The binder covered a lysine-rich helical face of a Lachnoanaerobaculum phage tail assembly protein, where isoleucine and tyrosine side chains lie among the positive charges.

Target sequence: MIGEKMSKELEKDIEVVEKNDTAVIVFDEPYKWEGKEYTSVDISNMKNLKGIDLIESLDNGNGLSTSVNGEYNIKTIMSLVSRATGIPVEFFEYLPIKEVIKIKYKAIRFL

Starting 69-residue minibinder: LREMMRRSGGTPEGIVRVARELKRRGRFSLDILMILIDYVVESAERNGEEISDEDMDELVDALLAILNQ

Computed backbone of the complex, before any changes:
């Protein structure tokens, strides 16, 4: 009983990190995009992507990806992440390379 | 490249050694970095293991540091 109350107060102070560790990418440094700062991105909604999301992401997968597989090239993956999060793909295109790599390897766990 | 990855054992430490050797030969690139990470992830999956967020972060840092030397 006492341990559960302590967990609730800790949640107030460290609200999202512990609840969504497996689906939240925390950036090494705040990322400024369009006049705002972002410290993380939550991709948990990728579990709700449908086949149409993949099909449409593959249609535009002819970008400058380092991967040769259409399903897993980085442009296709960021398109899927964009669709799941509602964040424009341009957000991910200007992230530091390390953050994009971190996002990729969490995202593929949902595929 | 495949032989080097196989001899590494598929561990983060082994793959970092592969990356250093490729850099020394002038053959380490972002494409190769991604292939090396894929191999570590696939090796862990074959063993029924999952790489922690901390280990992944450390691996990515190490490989990018080698890439940027």
């Amino acid at each position: 009983m006492i341990g559960e109350k302590m967990s609730k107060e800790l949640e107030k102070d460290i609200e999202v990190v512990e609840k969504n560790d497996t689906a939240v990418i925390v950036f090494d440094e705040p990322y400024k995009w369009e006049g705002k700062e972002y410290t993380s991105v939550d991709i948990s909604n990728m579990k709700n992507l449908k086949g149409i999301d993949l099909i449409e992401s593959l249609d535009n997968g002819n970008g400058l990806s380092t991967s040769v597989n259409g399903e897993y090239n980085i442009k296709t993956i960021m398109s899927l992440v964009s669709r799941a999060t509602g964040i424009p793909v341009e957000f991910f295109e200007y992230l530091p390379i390390k953050e994009v790599i971190k996002i990729k390897y969490k995202a593929i766990r949902f595929l | 490249l495949r032989e080097m990855m196989r001899r590494s054992g598929g561990t983060p430490e082994g793959i970092v050694r592969v990356a250093r050797e490729l850099k020394r030969r002038g053959r380490f690139s972002l494409d190769i970095l991604m292939i090396l990470i894929d191999y570590v992830v696939e090796s862990a999956e074959r063993n029924g293991e999952e790489i922690s967020d901390e280990d992944m972060d450390e691996l990515v840092d190490a490989l990018l540091a080698i890439l940027n030397q």

All structures and outcomes here were computed by a prediction model, and none was tested experimentally.

The binder met the target's Ile97 to Arg109 stretch through helix 3, helix 4 and the loop between them. Each step modified the incumbent, the best design so far. Substituted residues are always the binder's, and the partners they touch are the target's.

Step 1 was L30A/I37R in helix 3, where Leu30 grazed Ile97 and Ile37 rested against Tyr105. The pair was predicted to lower affinity sharply. No reliable pose emerged, perhaps because one hydrophobic contact was trimmed while another was given a positive charge on an already positive face.

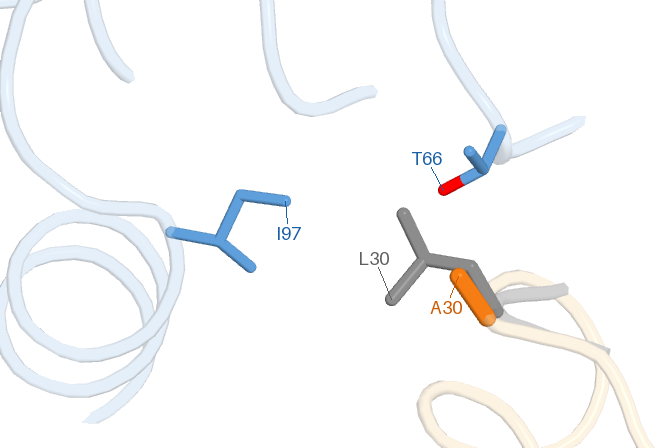
L30A overlaid on the earlier pose near Thr66 and Ile97, with the old side chain gray, the new one orange and target residues blue. These views use one predicted model apiece and draw its polar contacts as dashes; the discussion ignores those that don't recur across predictions.

Step 2, L33I/D61N, changed Leu33, which brushed Ile101, and Asp61, which formed a salt bridge with Lys98 but lay near the acidic Asp28. Against the incumbent, this was predicted to be a poorer binder. Ile33 made no lasting contact and Asn61 only hydrogen-bonded to Lys98, so the salt bridge may have been worth more than relief from Asp28.

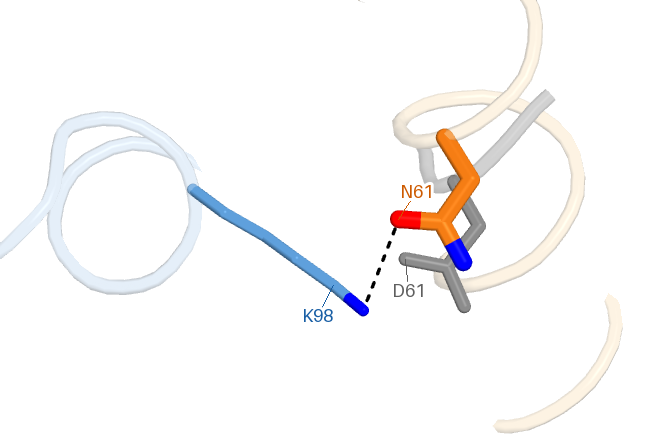
D61N beside the target's Lys98.

Step 3 was M34V/I51Y/D53E. Met34 lay against Ile101, Lys104 and Tyr105, Ile51 in the loop had a backbone hydrogen bond with Arg109, and Asp53 paired with Lys106. In the model, these substitutions seemed to diminish affinity. Glu53 kept its salt bridge, but Tyr51 lost contact, the pose shifted and the binder's Met56 left Tyr105. Val34 kept just a backbone hydrogen bond to Tyr105, probably being too short to replace methionine's packing.

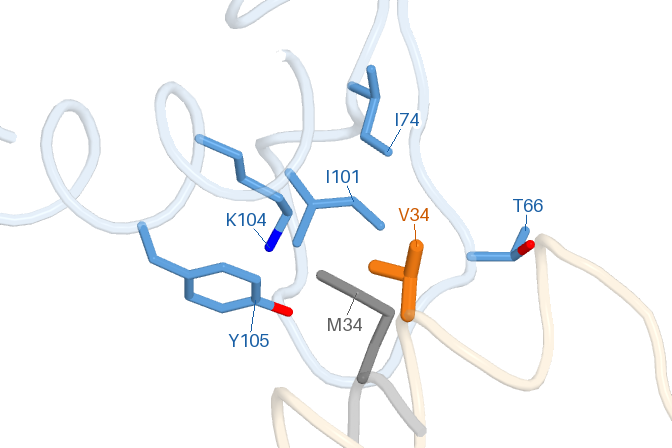
M34V with Ile101, Lys104 and Tyr105.

Step 4, D38N/E50D/D57E, altered acidic residues: Asp38 engaged Lys104 and Tyr105, Glu50 paired with Arg109, and Asp57 bridged Lys98 and Lys102. The computed effect was lower affinity. Asn38 kept only a hydrogen bond to Tyr105, Asp50 held its salt bridge without the packing, and Glu57 reached Lys98 but not Lys102. Even conservative swaps apparently disturbed the charge pairing.

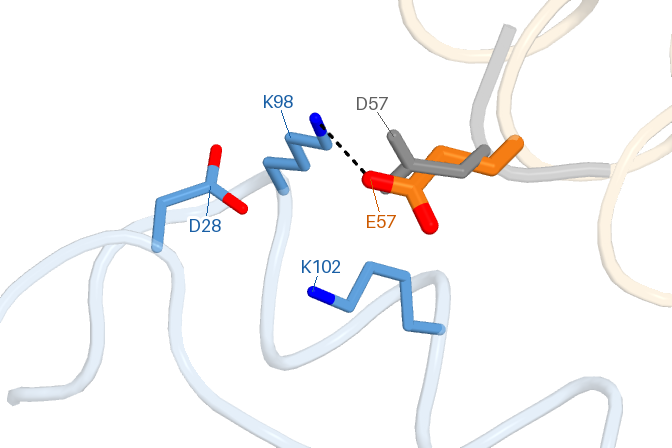
D57E among Asp28, Lys98 and Lys102.

Step 5 was E42R/V60L. Glu42 had no stable partner, while Val60 in helix 4 touched Lys98 and Ile101. The result was predicted to bind better and became the incumbent. Leu60 additionally reached Lys102, plausibly because its extra length suited the hydrocarbon stems of the lysines. Arg42 made no lasting contact, though an indirect contribution could not be excluded. The binder's Met34 and Asp38 loosened their hold on Tyr105, and Asp61 stopped packing against Lys98.

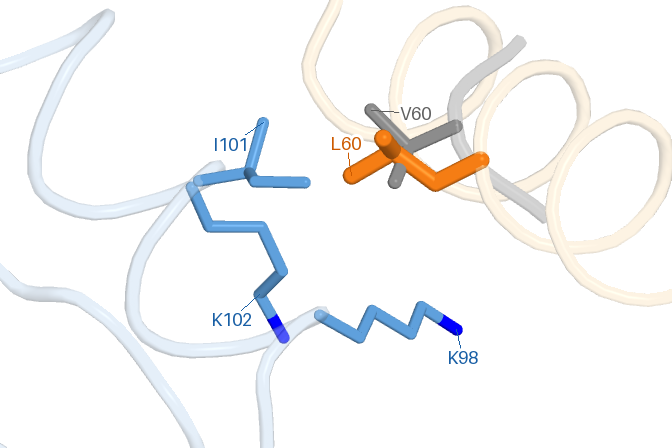
V60L with Lys98, Ile101 and Lys102.

In step 6, D38E/V41Q/I51V, Asp38 had been skimming Tyr105, Val41 pressing on it, and Ile51 just reaching Arg109. Modelled affinity fell steeply. Gln41 still met Tyr105 and Val51 had no partner, while the longer Glu38 approached Glu71, a likely repulsion. The binder's Met34 traded Ile101 for Ile74, and Leu30 and Met56 lost their packing.

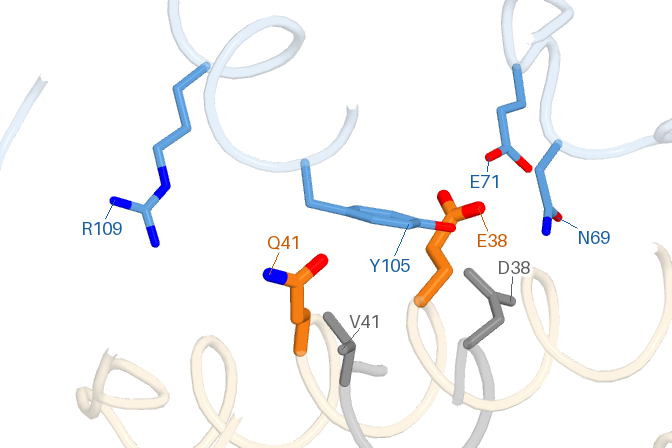
D38E and V41Q near Asn69, Glu71, Tyr105 and Arg109.

Step 7, L30F/D53S/D57M, replaced Leu30, now seated on Ile97, along with the aspartates paired with Lys106 and Lys98. Predicted binding suffered badly, and the model could not place the binder with confidence. Removing both acids from a basic surface may have been responsible, as may the bulk of Phe30.

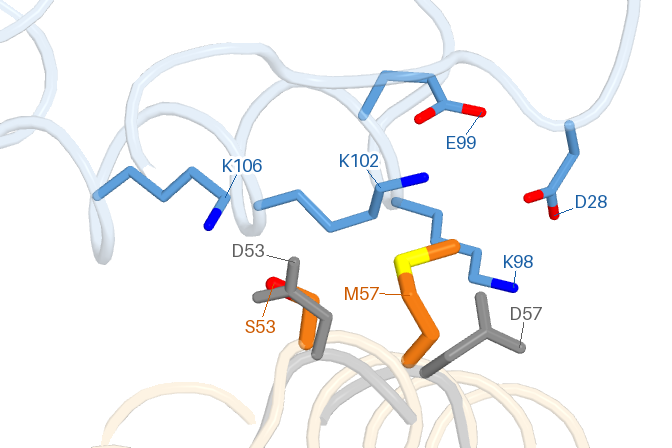
D57M and D53S overlaid on the earlier pose near Lys98, Lys102 and Lys106.

Step 8 was D38Y/M56Y/D61W. Asp38 lay at the edge of Tyr105, Met56 packed against that ring, and Asp61 paired with Lys98. The variant was expected to be a much poorer binder. It had no dependable pose; the aromatic rings probably crowded the interface while also removing helpful negative charge.

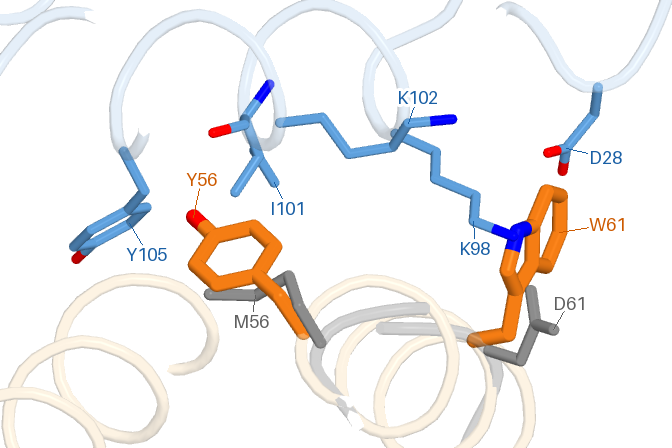
D61W and M56Y overlaid on the earlier pose near Lys98, Ile101 and Tyr105.

Step 9, D53S/L64I, changed the partner of Lys106 and a leucine resting on Lys98. This seemed to diminish predicted affinity. Ile64 added contact with Ile97, which the binder's Leu30 lost, and Ile37 and Glu50 gained packing. Ser53 offered Lys106 only a hydrogen bond, so the missing charge may have outweighed those gains.

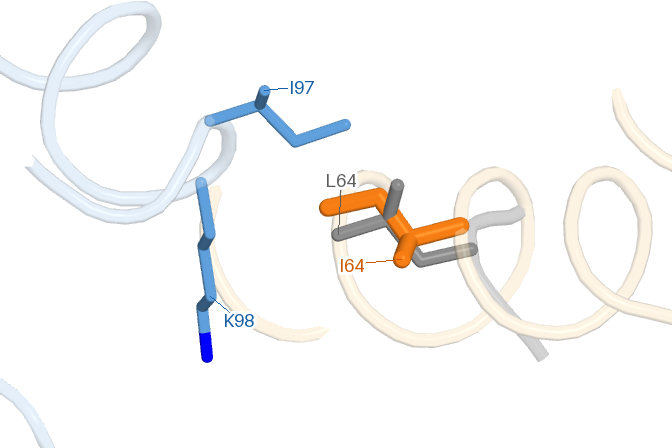
L64I beside Ile97 and Lys98.

Step 10 was M34W/D57Q, with Met34 lying across Ile101 and Lys104 and Asp57 paired with Lys98. Computed affinity dropped a long way, and no trustworthy pose was found. Rigid tryptophan may not have fitted where flexible methionine did, and glutamine could not form the salt bridge.

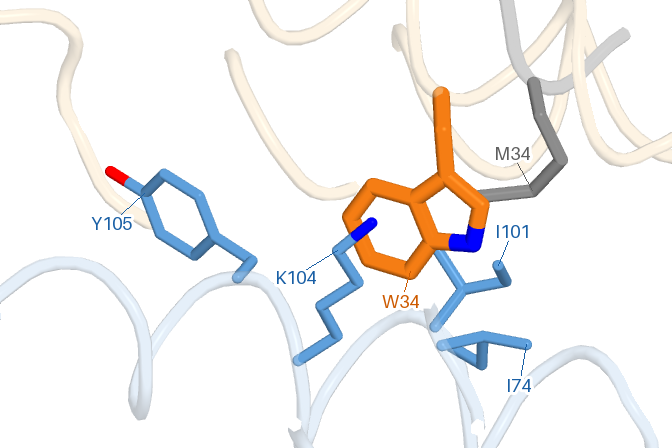
M34W with Ile74, Ile101, Lys104 and Tyr105.

Step 11 was I37V/E50I/E54P. Ile37 sat on Tyr105, Glu50 by now only grazed Arg109, and Glu54 had no regular partner. Against the incumbent, this was predicted to be a better binder, and it was carried forward. Val37 still met Tyr105, Ile50 remained marginal and Pro54 made no lasting contact, but the binder's Asp57 settled against Lys98 and regained Lys102. A smaller residue at 37 or a proline near the start of helix 4 might have improved the seating, though neither was tested alone.

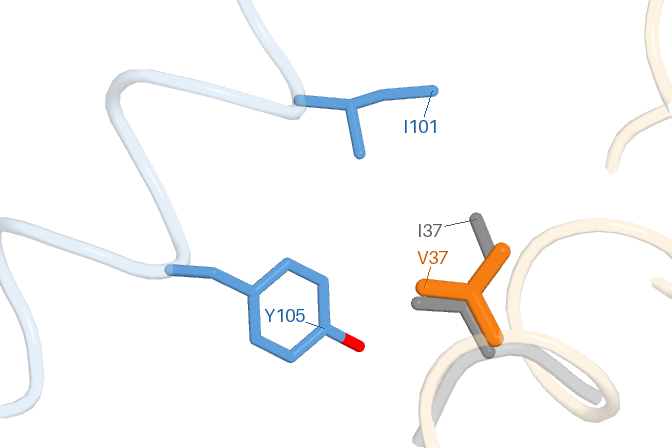
I37V beside Ile101 and Tyr105.

Step 12, I32V/I51M/D57N, involved Ile32, which had no target partner, Ile51 at the fringe of Arg109, and Asp57 between Lys98 and Lys102. Modelled affinity seemed about unchanged, so the incumbent stayed. Val32 remained out of contact, and Asn57 kept its packing on Lys98 without the salt bridges. Relief from Asp28, or Met51's new backbone hydrogen bond with Arg109, may have compensated.

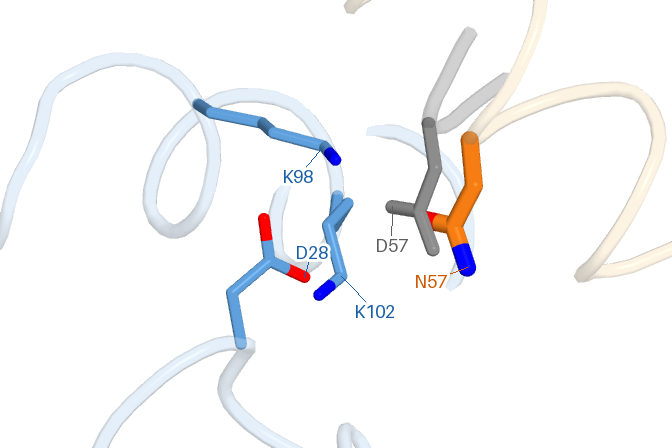
D57N among Asp28, Lys98 and Lys102.

Step 13 was L36A/A44F, at helix 3 positions with no persistent target contact. Predicted affinity stayed roughly level, and the pair was not kept. Neither new side chain engaged the target, which probably explains why such large size changes were tolerated.

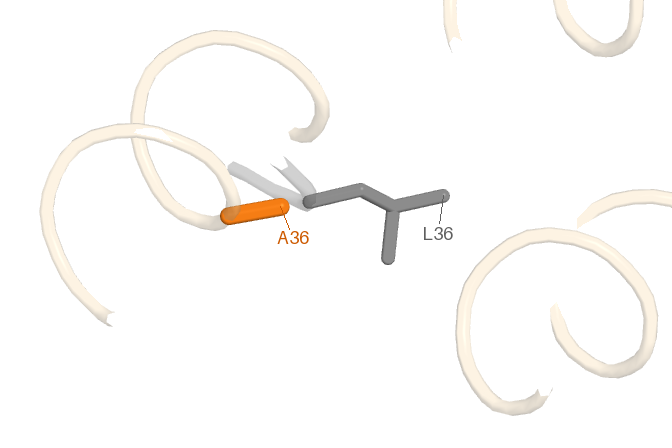
L36A, with no target residue close enough to draw.

Step 14, V41Y/I51Q, replaced the valine on Tyr105 and the isoleucine brushing Arg109. The model rated this a far poorer binder than the incumbent. Tyr41 reached Ile108 as well as Tyr105, and Gln51 made a backbone hydrogen bond with Arg109, yet the binder's Asp57 lost its Lys98 packing and Lys102 salt bridge. The larger ring may have levered helix 4 out of position.

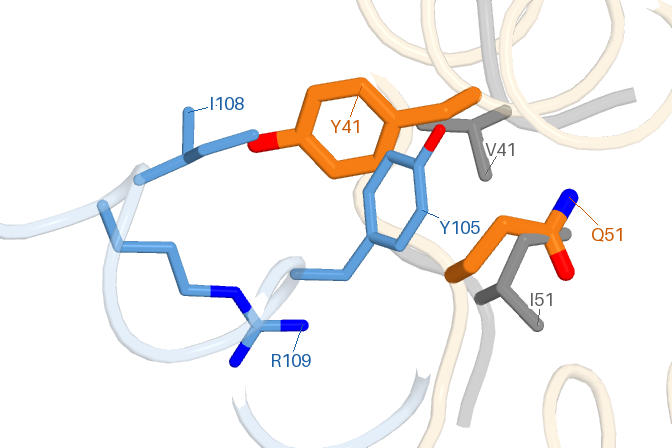
V41Y and I51Q with Tyr105, Ile108 and Arg109.

Step 15 was V37I/D38S/I50F. Val37 packed against Tyr105, Asp38 had a backbone hydrogen bond with it, and Ile50 skimmed Arg109. The substitutions seemed to diminish computed affinity greatly. Ile37 stayed on Tyr105, Ser38 hydrogen-bonded to Glu71 and Tyr105, and Phe50 leaned on Arg109, while the binder's Asp57 lost packing on Lys98. These mostly favorable-looking contacts did not explain so large a loss.

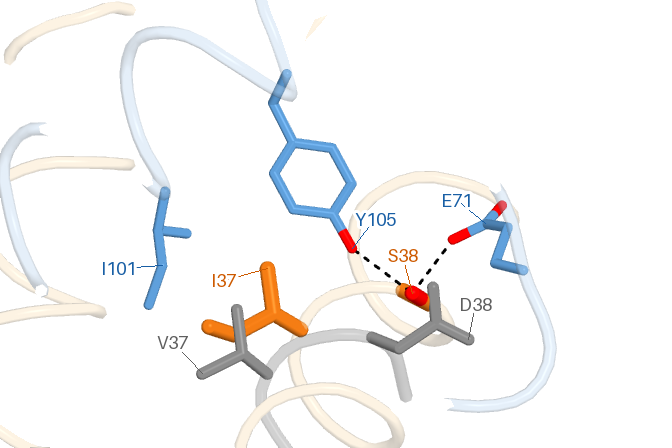
D38S and V37I near Glu71, Ile101 and Tyr105.

Step 16, L60F/L64F, enlarged Leu60, which spanned Lys98, Ile101 and Lys102, and Leu64, which lay on Lys98. Predicted affinity fell sharply, with no reliable pose. Since leucine had been accommodated at 60, the paired phenylalanines probably exceeded the available room or had the wrong shape.

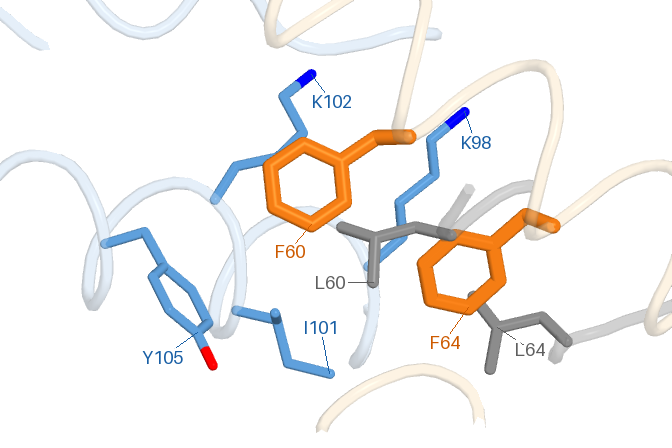
L60F and L64F near Lys98, Ile101, Lys102 and Tyr105.

The best design overall came from step 11 and carried I37V/E42R/E50I/E54P/V60L. It was predicted to bind far better than the start, with a confidently modelled interface.

Final sequence: LREMMRRSGGTPEGIVRVARELKRRGRFSLDILMILVDYVVRSAERNGEIISDPDMDELLDALLAILNQ

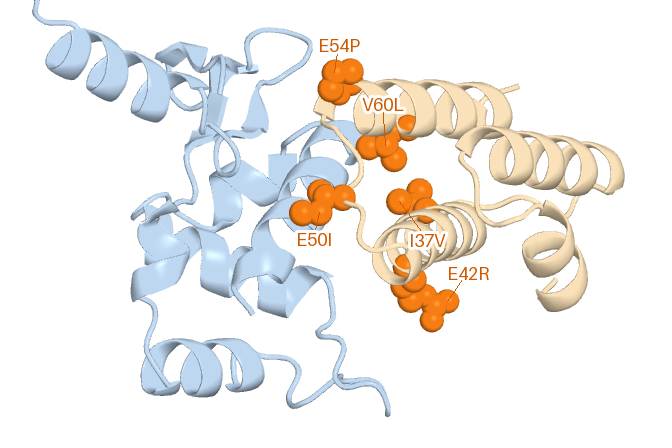
The final complex, with the target pale blue, the binder pale orange and side chains that differ from the start as orange spheres.

For this target, the predictions favored medium-sized aliphatic side chains: the binder's Val37, Val41 and Met56 around Tyr105, Met34 across Ile101 and Lys104, Leu30 on Ile97, Leu60 among Lys98, Ile101 and Lys102, and Leu64 on Lys98. They also favored aspartates at binder positions 53 and 61, facing Lys106 and Lys98, and at 38, beside Tyr105. Asp57 paired with Lys98 and Lys102, although asparagine was tolerated there in one combination.

The things to avoid were aromatic bulk at the packed positions, a shortened side chain at 34, arginine at 37 and a longer acid at 38 approaching the target's Glu71. Because every step combined substitutions, these preferences remain inferences about the individual positions.